How does an antibody grip a patch that is both strongly acidic and partly greasy? On Rpo5, a subunit of archaeal DNA-directed RNA polymerase, the site is a helix and nearby strands where carboxylates, which need water or polar partners, lie beside hydrocarbon side chains that favor burial. All structures and effects described here come from computation, not from experiment.

The target sequence is: MKKIDPTHHELVPEHVVLEEEEVEDLLQIYNITRDKLPLIKAADPVVKAIGARPGQVVKIIRRGSPAGEAVTYRLIIK

The starting antibody Fv is: VH: EVQLVESGGGLVQPGGSLRLSCAASGYNFSRGEFNWVRQAPGKGLEWMGWISHFFDFEIYADSVKGRFTFSLDTSKSTAYLQMNSLRAEDTAVYYCARSKRGFVLAYWGQGTLVTVSS VL: DIQMTQSPSSLSASVGDRVTITCKASQNIDQYLAWYQQKPGKAPKALIYSASNLESGVPYRFSGSGSGTDFTLTISSLQPEDFATYYCQQGISKRYTFGQGTKVEIK

A model of the two together, with the target as the first chain:
């Protein structure tokens, strides 16, 4: 039986915009400031598609690999 | 609109175990987070910890770390507090609470009493 | 852990009095302070967030002030329903801590 290639289901990782109180929690959990977050451009096609704006933070979830899921957080910039 | 209802309190002997439940309604559980706060009779409020489904993360106060375990069942919109190796000083009303503006505990259950006594 | 110290531990006052409760943090907490009211047999109720902002439905006779380490809750004209214990709480650390409480009794 042919295995389904999971990379087609993962070509566009899930992006979730954090609420401001969730951003505050994130910074406390990792003991960092907002300016230490990795960046993503507002022009990114997925950022545009979900309507996210500069200054917001997104959670990016990549699933379906043998290693499990990977989660990152990025600050949206122009 | 947000409602929290604790249950599972009761009388337990020292060294025993008890599991408390916090049933939640009126909000989207995909961003579920819960604080546990207790209050010994005639005493002040003690924060015991926090669990977040969104961050997949838990924080325990030092007073309960290693003895208490938080968990969530998103399908039932319920948070759990597993208490092990109970001591007399764990006698308290146990509250679950949810924040609204980051750190402010705006939603509280009615509390459930746990009595640890021989 | 950040220690929160309230003063006084208890007080008695008459209806119409101005009541002031103070809360001192062991280190700077900026404006990450909340105030709660708790009546006997009830869960706490949030009154003030971010040191000075009233929660929805809280009467205007309640006010909060302060930043850094020194904070104040004021009831401008005490009412019979204000008999309760009041707690401050810091939220600059996710390891929240509460003050020991201030019991307000009405003569």
């Amino acid at each position: 039986m042919k295995k389904i290639d999971p990379t087609h289901h993962e070509l566009v990782p899930e992006h979730v915009v954090l609420e401001e109180e969730e951003v505050e929690d994130l910074l406390q959990i990792y003991n960092i400031t907002r300016d230490k977050l990795p960046l993503i451009k507002a022009a990114d096609p997925v950022v545009k598609a979900i309507g996210a704006r500069p200054g917001q933070v997104v959670k990016i979830i990549r699933r379906g690999s043998p290693a499990g899921e990977a989660v990152t957080y990025r600050l949206i910039i122009k | 609109e947000v409602q929290l209802v604790e249950s599972g309190g009761g009388l337990v002997q020292p060294g025993g175990s008890l599991r408390l439940s916090c049933a939640a309604s009126g909000y989207n559980f995909s961003r579920g987070e819960f604080n546990w706060v207790r209050q010994a009779p005639g005493k002040g409020l003690e924060w015991m910890g926090w669990i977040s489904h969104f961050f997949d993360f838990e924080i325990y106060a030092d007073s309960v770390k290693g003895r208490f375990t938080f968990s969530l069942d998103t399908s039932k919109s319920t948070a759990y507090l597993q208490m092990n190796s109970l001591r007399a000083e764990d006698t308290a009303v146990y509250y679950c609470a949810r924040s609204k503006r980051g750190f402010v505990l705006a939603y509280w259950g009615q509390g459930t009493l746990v009595t640890v006594s021989s | 852990d950040i220690q929160m110290t309230q003063s006084p531990s208890s007080l008695s006052a008459s209806v119409g009095d101005r009541v002031t409760i103070t809360c001192k943090a062991s280190q700077n907490i900026d404006q990450y302070l909340a105030w709660y009211q708790q009546k006997p047999g009830k869960a706490p109720k949030a009154l003030i967030y971010s040191a000075s902002n009233l929660e929805s439905g809280v009467p205007y006779r309640f006010s909060g002030s302060g930043s850094g380490t020194d904070f104040t809750l004021t009831i401008s004209s005490l009412q019979p329903e204000d008999f309760a214990t009041y707690y401050c709480q810091q939220g600059i650390s996710k390891r929240y801590t509460f003050g020991q409480g201030t019991k307000v009794e009405i003569k």

Numbering runs sequentially along each chain. Antibody residues are marked heavy-chain or light-chain, and unmarked residues belong to the target. Each mutant is made from the baseline, the best design so far, and compared with it.

Are heavy-chain F55I and light-chain G91T, S93L and K94D together likely to harm binding? Yes, the predicted harm is large. Heavy-chain F55, in CDR-H2, nestles among L18, E22, D25, L26, I29 and Y73, while light-chain K94 forms a salt bridge with D25. The mutant cannot be placed reliably. Losing the ring and facing an acid with another acid are both plausible causes, but the swaps are not separated.

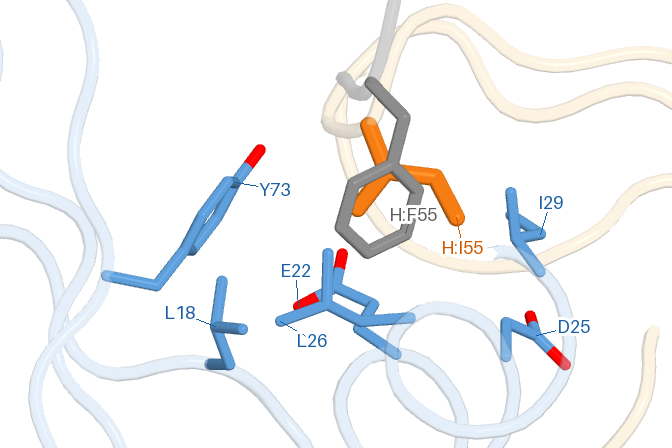
Heavy-chain F55I beside L18, E22, D25, L26, I29 and Y73, with the old side chain gray, the new one orange and target residues blue. Throughout, dashed lines are the polar contacts of just the one model drawn; the description keeps to bonds found in a majority of the models.

Is heavy-chain G102S with light-chain Y32F, I92M and S93T an upgrade or a downgrade? Neither; it is a predicted sideways move. Heavy-chain S102 rests against E24, which glycine only grazed. Light-chain 92 and 93 still just brush Q28, and light-chain 32 stays out of steady contact. These peripheral swaps seem tolerated, but are not kept.

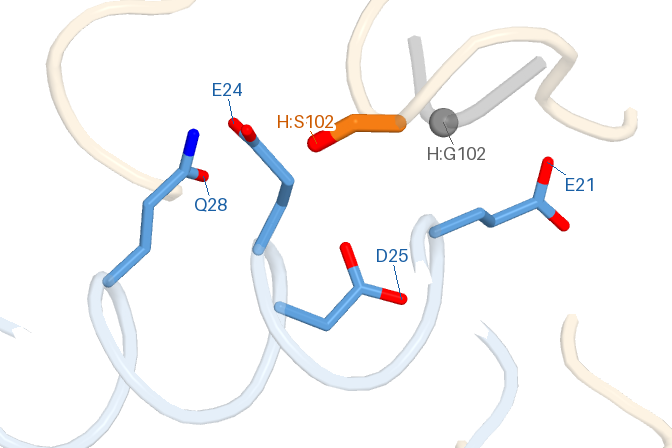
Heavy-chain G102S near E21, E24, D25 and Q28.

What does heavy-chain F55Y do to target engagement? It probably weakens it greatly. The closely packed phenylalanine gains only a hydroxyl, yet no dependable pose emerges. Its largely hydrophobic niche may accommodate the extra polar group poorly.

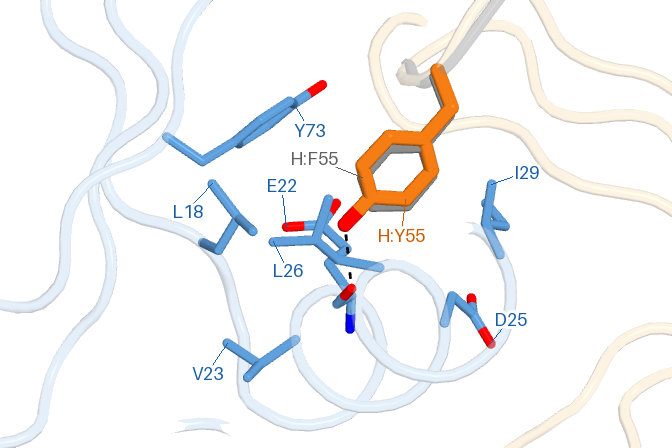
Heavy-chain F55Y among L18, E22, V23, D25, L26, I29 and Y73.

Does heavy-chain W50N, F54T and F57S with light-chain G91H give a stronger binder than the baseline? No, it is predicted to be far weaker. Heavy-chain W50 covers D25 and I29, heavy-chain F57 also leans on I29, and heavy-chain F54 lies against V16, L18, E22 and K59. Small polar replacements presumably leave these surfaces uncovered, though no single swap can be blamed and the mutant's placement is uncertain.

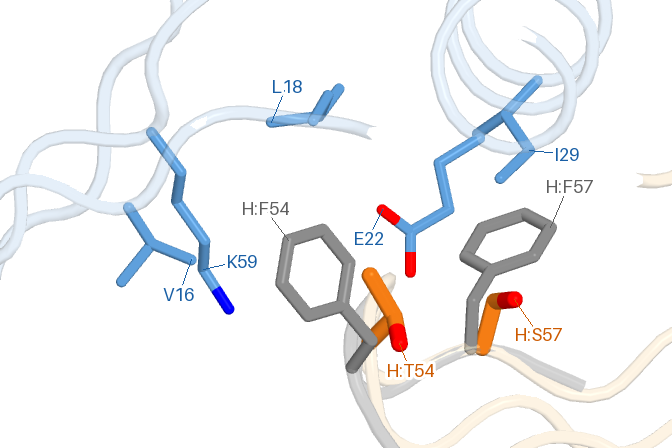
Heavy-chain F54T and F57S laid onto the earlier pose, near V16, L18, E22, I29 and K59.

Do heavy-chain D56N and light-chain I92L make the antibody stickier? Yes, it is computed to be stickier, and both swaps enter the baseline. Light-chain 92 goes from grazing Q28 to making a backbone hydrogen bond with it. Heavy-chain 56 has no steady contact either way, but shedding a negative charge may help near an acidic surface. Either swap could be responsible.

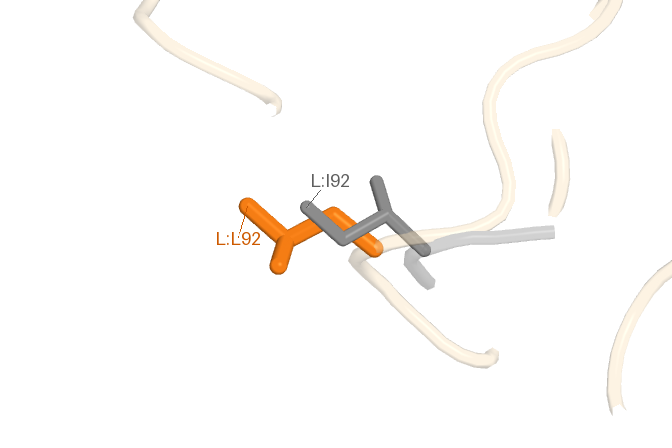
Light-chain I92L, with no target residue close enough to be drawn.

Are heavy-chain F54I and F55Y likely to be harmful? Yes, the prediction is severe harm. Both phenylalanines sit against L18 and E22, and with both altered there is no trustworthy pose. The tyrosine was already costly alone, so this says little about the isoleucine.

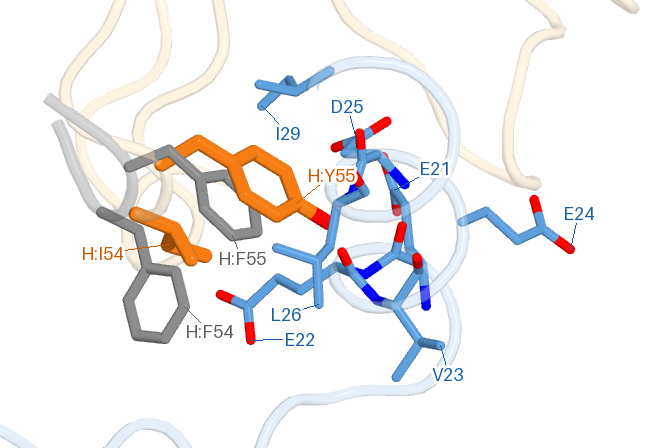
Heavy-chain F54I and F55Y laid onto the earlier pose, beside target residues E21 through L26 and I29.

On the present baseline, is heavy-chain F55Y alone an upgrade or a downgrade? It is a large predicted downgrade. The snug phenylalanine again gives way to an unresolved arrangement, so the swaps carried forward do not appear to make room for tyrosine.

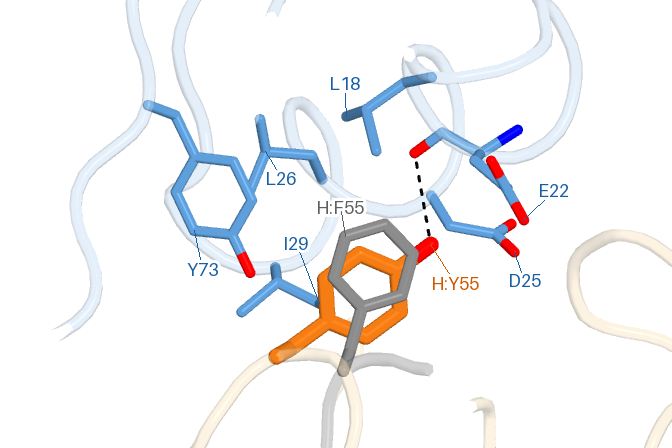
Heavy-chain F55Y beside L18, E22, D25, L26, I29 and Y73.

What follows for engagement when heavy-chain F55Y is paired with heavy-chain F103H? Probably weaker engagement. This time there is a pose to inspect: the tyrosine hydrogen-bonds to the backbone of E22 and keeps L26, I29 and Y73, but loses the packing on L18 and D25. The new bond apparently does not repay the poorer fit. Heavy-chain 103, previously without steady contact, now meets E21 and E24 and hydrogen-bonds to D25, which may soften the loss.

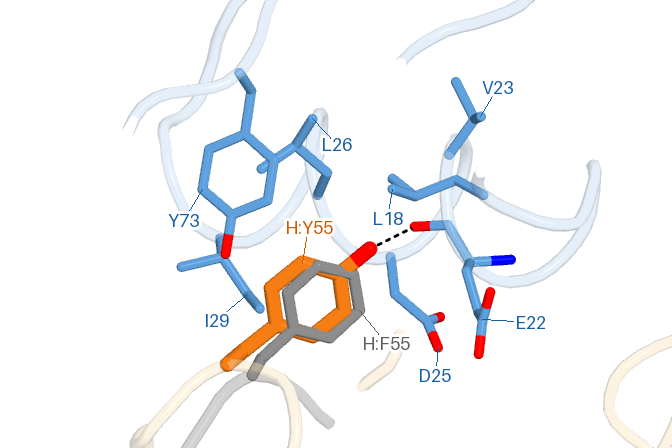
Heavy-chain F55Y with L18, E22, V23, D25, L26, I29 and Y73 around it.

Is the mutant with heavy-chain F54G and light-chain S93H a stronger binder? No, it is modelled as much weaker, with no convincing placement. Glycine removes the whole side chain that covered V16, L18, E22 and K59. Light-chain S93 only skimmed Q28, so the missing ring is the likelier cause, though this is not isolated.

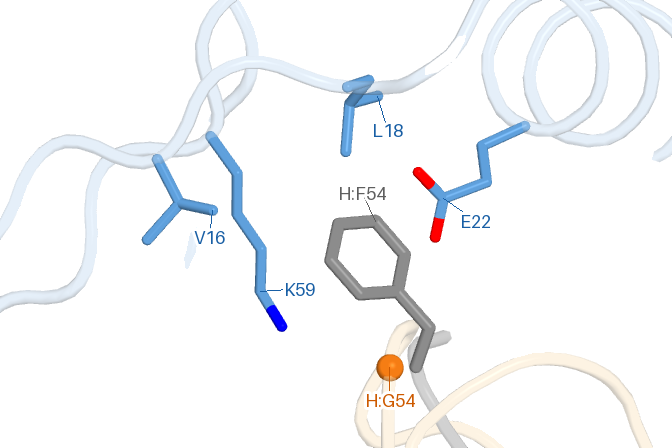
Heavy-chain F54G opposite V16, L18, E22 and K59.

Do heavy-chain S99W and R101M with light-chain G91S and S93Y make the antibody stickier? No, it is expected to be far less sticky. In the baseline these positions make only glancing contact with E21, E24 or Q28, and the mutant has no settled pose, so contacts explain little. Added bulk and the loss of a positive charge near glutamates are possible reasons.

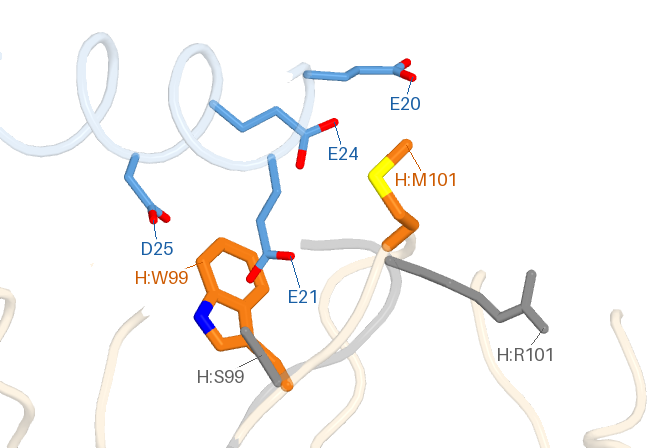
Heavy-chain S99W and R101M laid onto the earlier pose, near E20, E21, E24 and D25.

Are heavy-chain H53N, K100H, R101K and G102H likely to be harmful? No, they are likely beneficial by prediction, and all join the baseline. In CDR-H3, heavy-chain K101 packs against E21 and heavy-chain H102 makes a backbone hydrogen bond to it, where their predecessors merely brushed it. Heavy-chain H100 comes within reach of E21, heavy-chain N53 remains clear of the target, and light-chain K94 gains packing on D25. The loop seems better seated on the helix, but the credit belongs to the group.

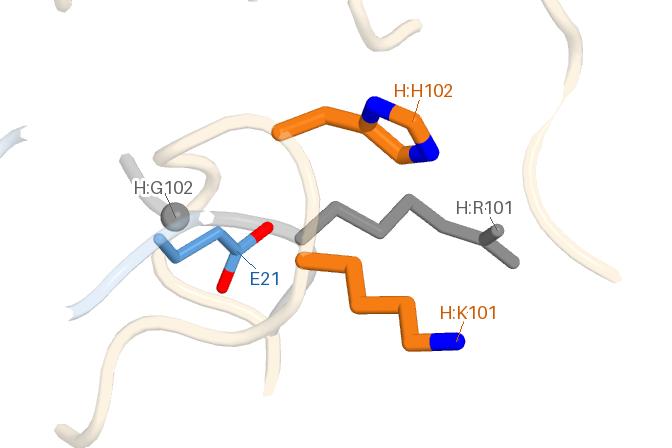
Heavy-chain R101K and G102H beside E21, with the old binder laid onto the new pose.

Is heavy-chain R31K with K101S an upgrade or a downgrade? A steep downgrade is predicted. Heavy-chain R31, in CDR-H1, forms salt bridges with E19 and E22 and hydrogen-bonds to the backbone of V17; lysine keeps only the bridge to E22. Arginine's broad guanidinium can serve several partners, which may matter here. However, heavy-chain S101 also loses the packing on E21, and light-chain K94 its packing on D25. A new backbone bond from light-chain G91 to Q28 does not compensate.

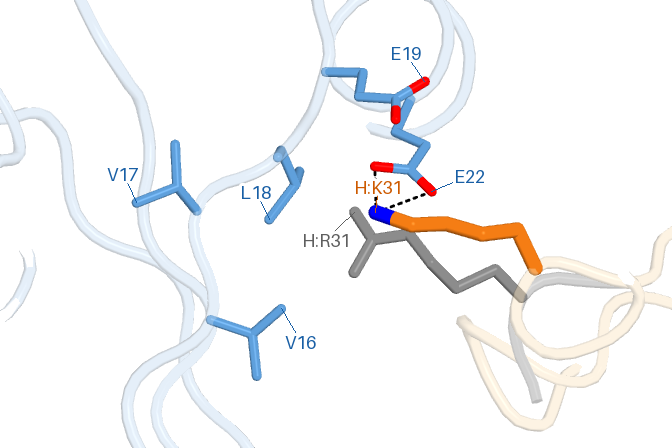
Heavy-chain R31K near V16, V17, L18, E19 and E22.

How do heavy-chain F57A and H102G affect engagement? It probably becomes much weaker. Yet the alanine still touches I29 and the glycine keeps the backbone bond to E21; only the packing of light-chain K94 on D25 disappears. The contacts hardly account for so large a drop. Smaller side chains may bury less surface or leave the loops more mobile.

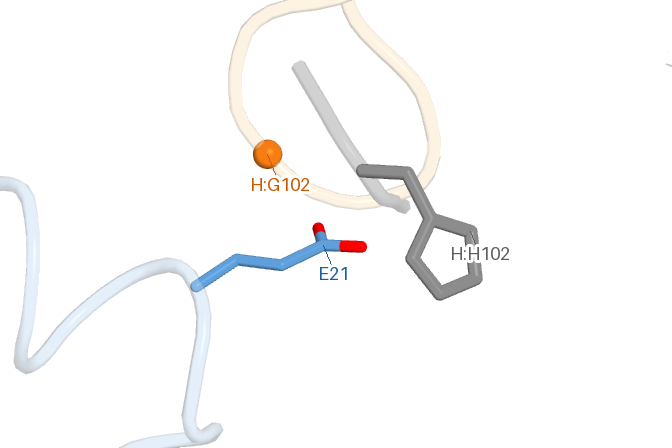
Heavy-chain H102G beside E21.

Is the heavy-chain F103H mutant a stronger binder than the baseline? Yes, it is predicted to be stronger, and it becomes the baseline. Phenylalanine here only rests on E24, whereas histidine packs on both E21 and E24 and hydrogen-bonds to E24. Imidazole keeps a flat ring while offering a hydrogen-bond donor, which plausibly suits this acidic stretch. Here the gain belongs to a single swap.

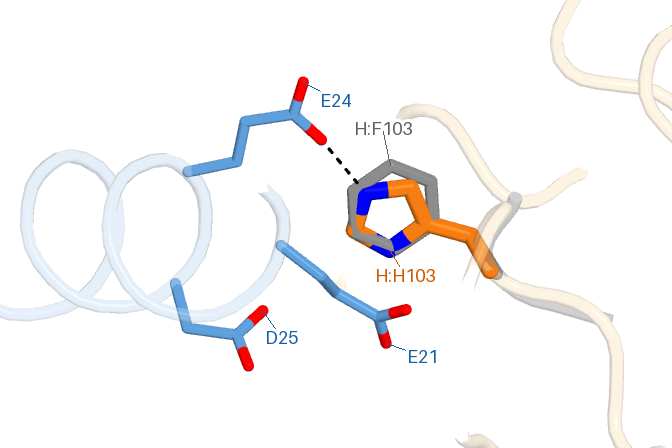
Heavy-chain F103H among E21, E24 and D25.

Does heavy-chain F54I make the antibody stickier? No, it is computed to be less sticky. Isoleucine keeps L18 and the backbone hydrogen bond to K59 but gives up packing on V16, E22 and K59, and heavy-chain H103 slips off E21. Hydrophobicity alone seems insufficient without the ring's reach, consistent with the losses in the threonine and glycine mutants.

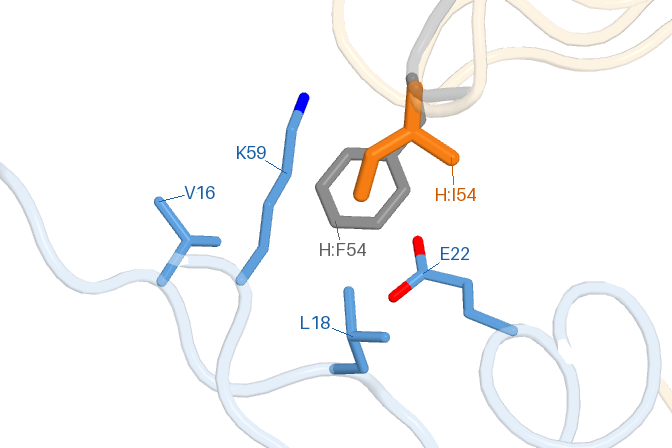
Heavy-chain F54I against V16, L18, E22 and K59.

The best design overall carries heavy-chain H53N, D56N, K100H, R101K, G102H and F103H, plus light-chain I92L. It is predicted to bind far better than the start, with moderate confidence in the modelled interface.

Its sequence is: VH: EVQLVESGGGLVQPGGSLRLSCAASGYNFSRGEFNWVRQAPGKGLEWMGWISNFFNFEIYADSVKGRFTFSLDTSKSTAYLQMNSLRAEDTAVYYCARSHKHHVLAYWGQGTLVTVSS VL: DIQMTQSPSSLSASVGDRVTITCKASQNIDQYLAWYQQKPGKAPKALIYSASNLESGVPYRFSGSGSGTDFTLTISSLQPEDFATYYCQQGLSKRYTFGQGTKVEIK

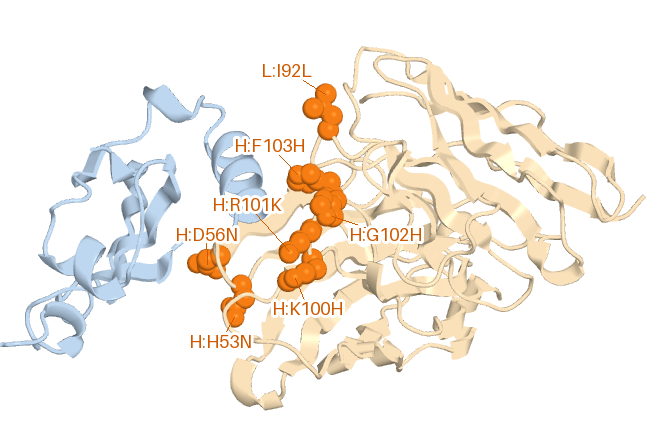
The final complex, with the target pale blue, the antibody pale orange and side chains that differ from the start as orange spheres.

What, then, does this target want? The predictions favor phenylalanine at heavy-chain 55, among L18, L26, I29 and Y73, and at heavy-chain 54, across V16, L18 and K59. They also favor keeping heavy-chain W50 and F57 over I29, although neither is tested alone.

Around that aromatic core, the favored groups are cationic or polar: heavy-chain R31 for E22 and the V17 backbone, light-chain K94 for D25, and heavy-chain H103 for E21 and E24. Heavy-chain S99, K101 and H102 hydrogen-bond to E21, the latter two through backbone bonds, while light-chain L92 and K94 make backbone bonds with Q28.

The clearest things to avoid are a hydroxyl on heavy-chain F55 and a smaller side chain at heavy-chain 54. Combined swaps also warn, less decisively, against trimming the other CDR-H2 rings, replacing heavy-chain R31, removing the positive charge at heavy-chain 101, or turning an acid toward D25.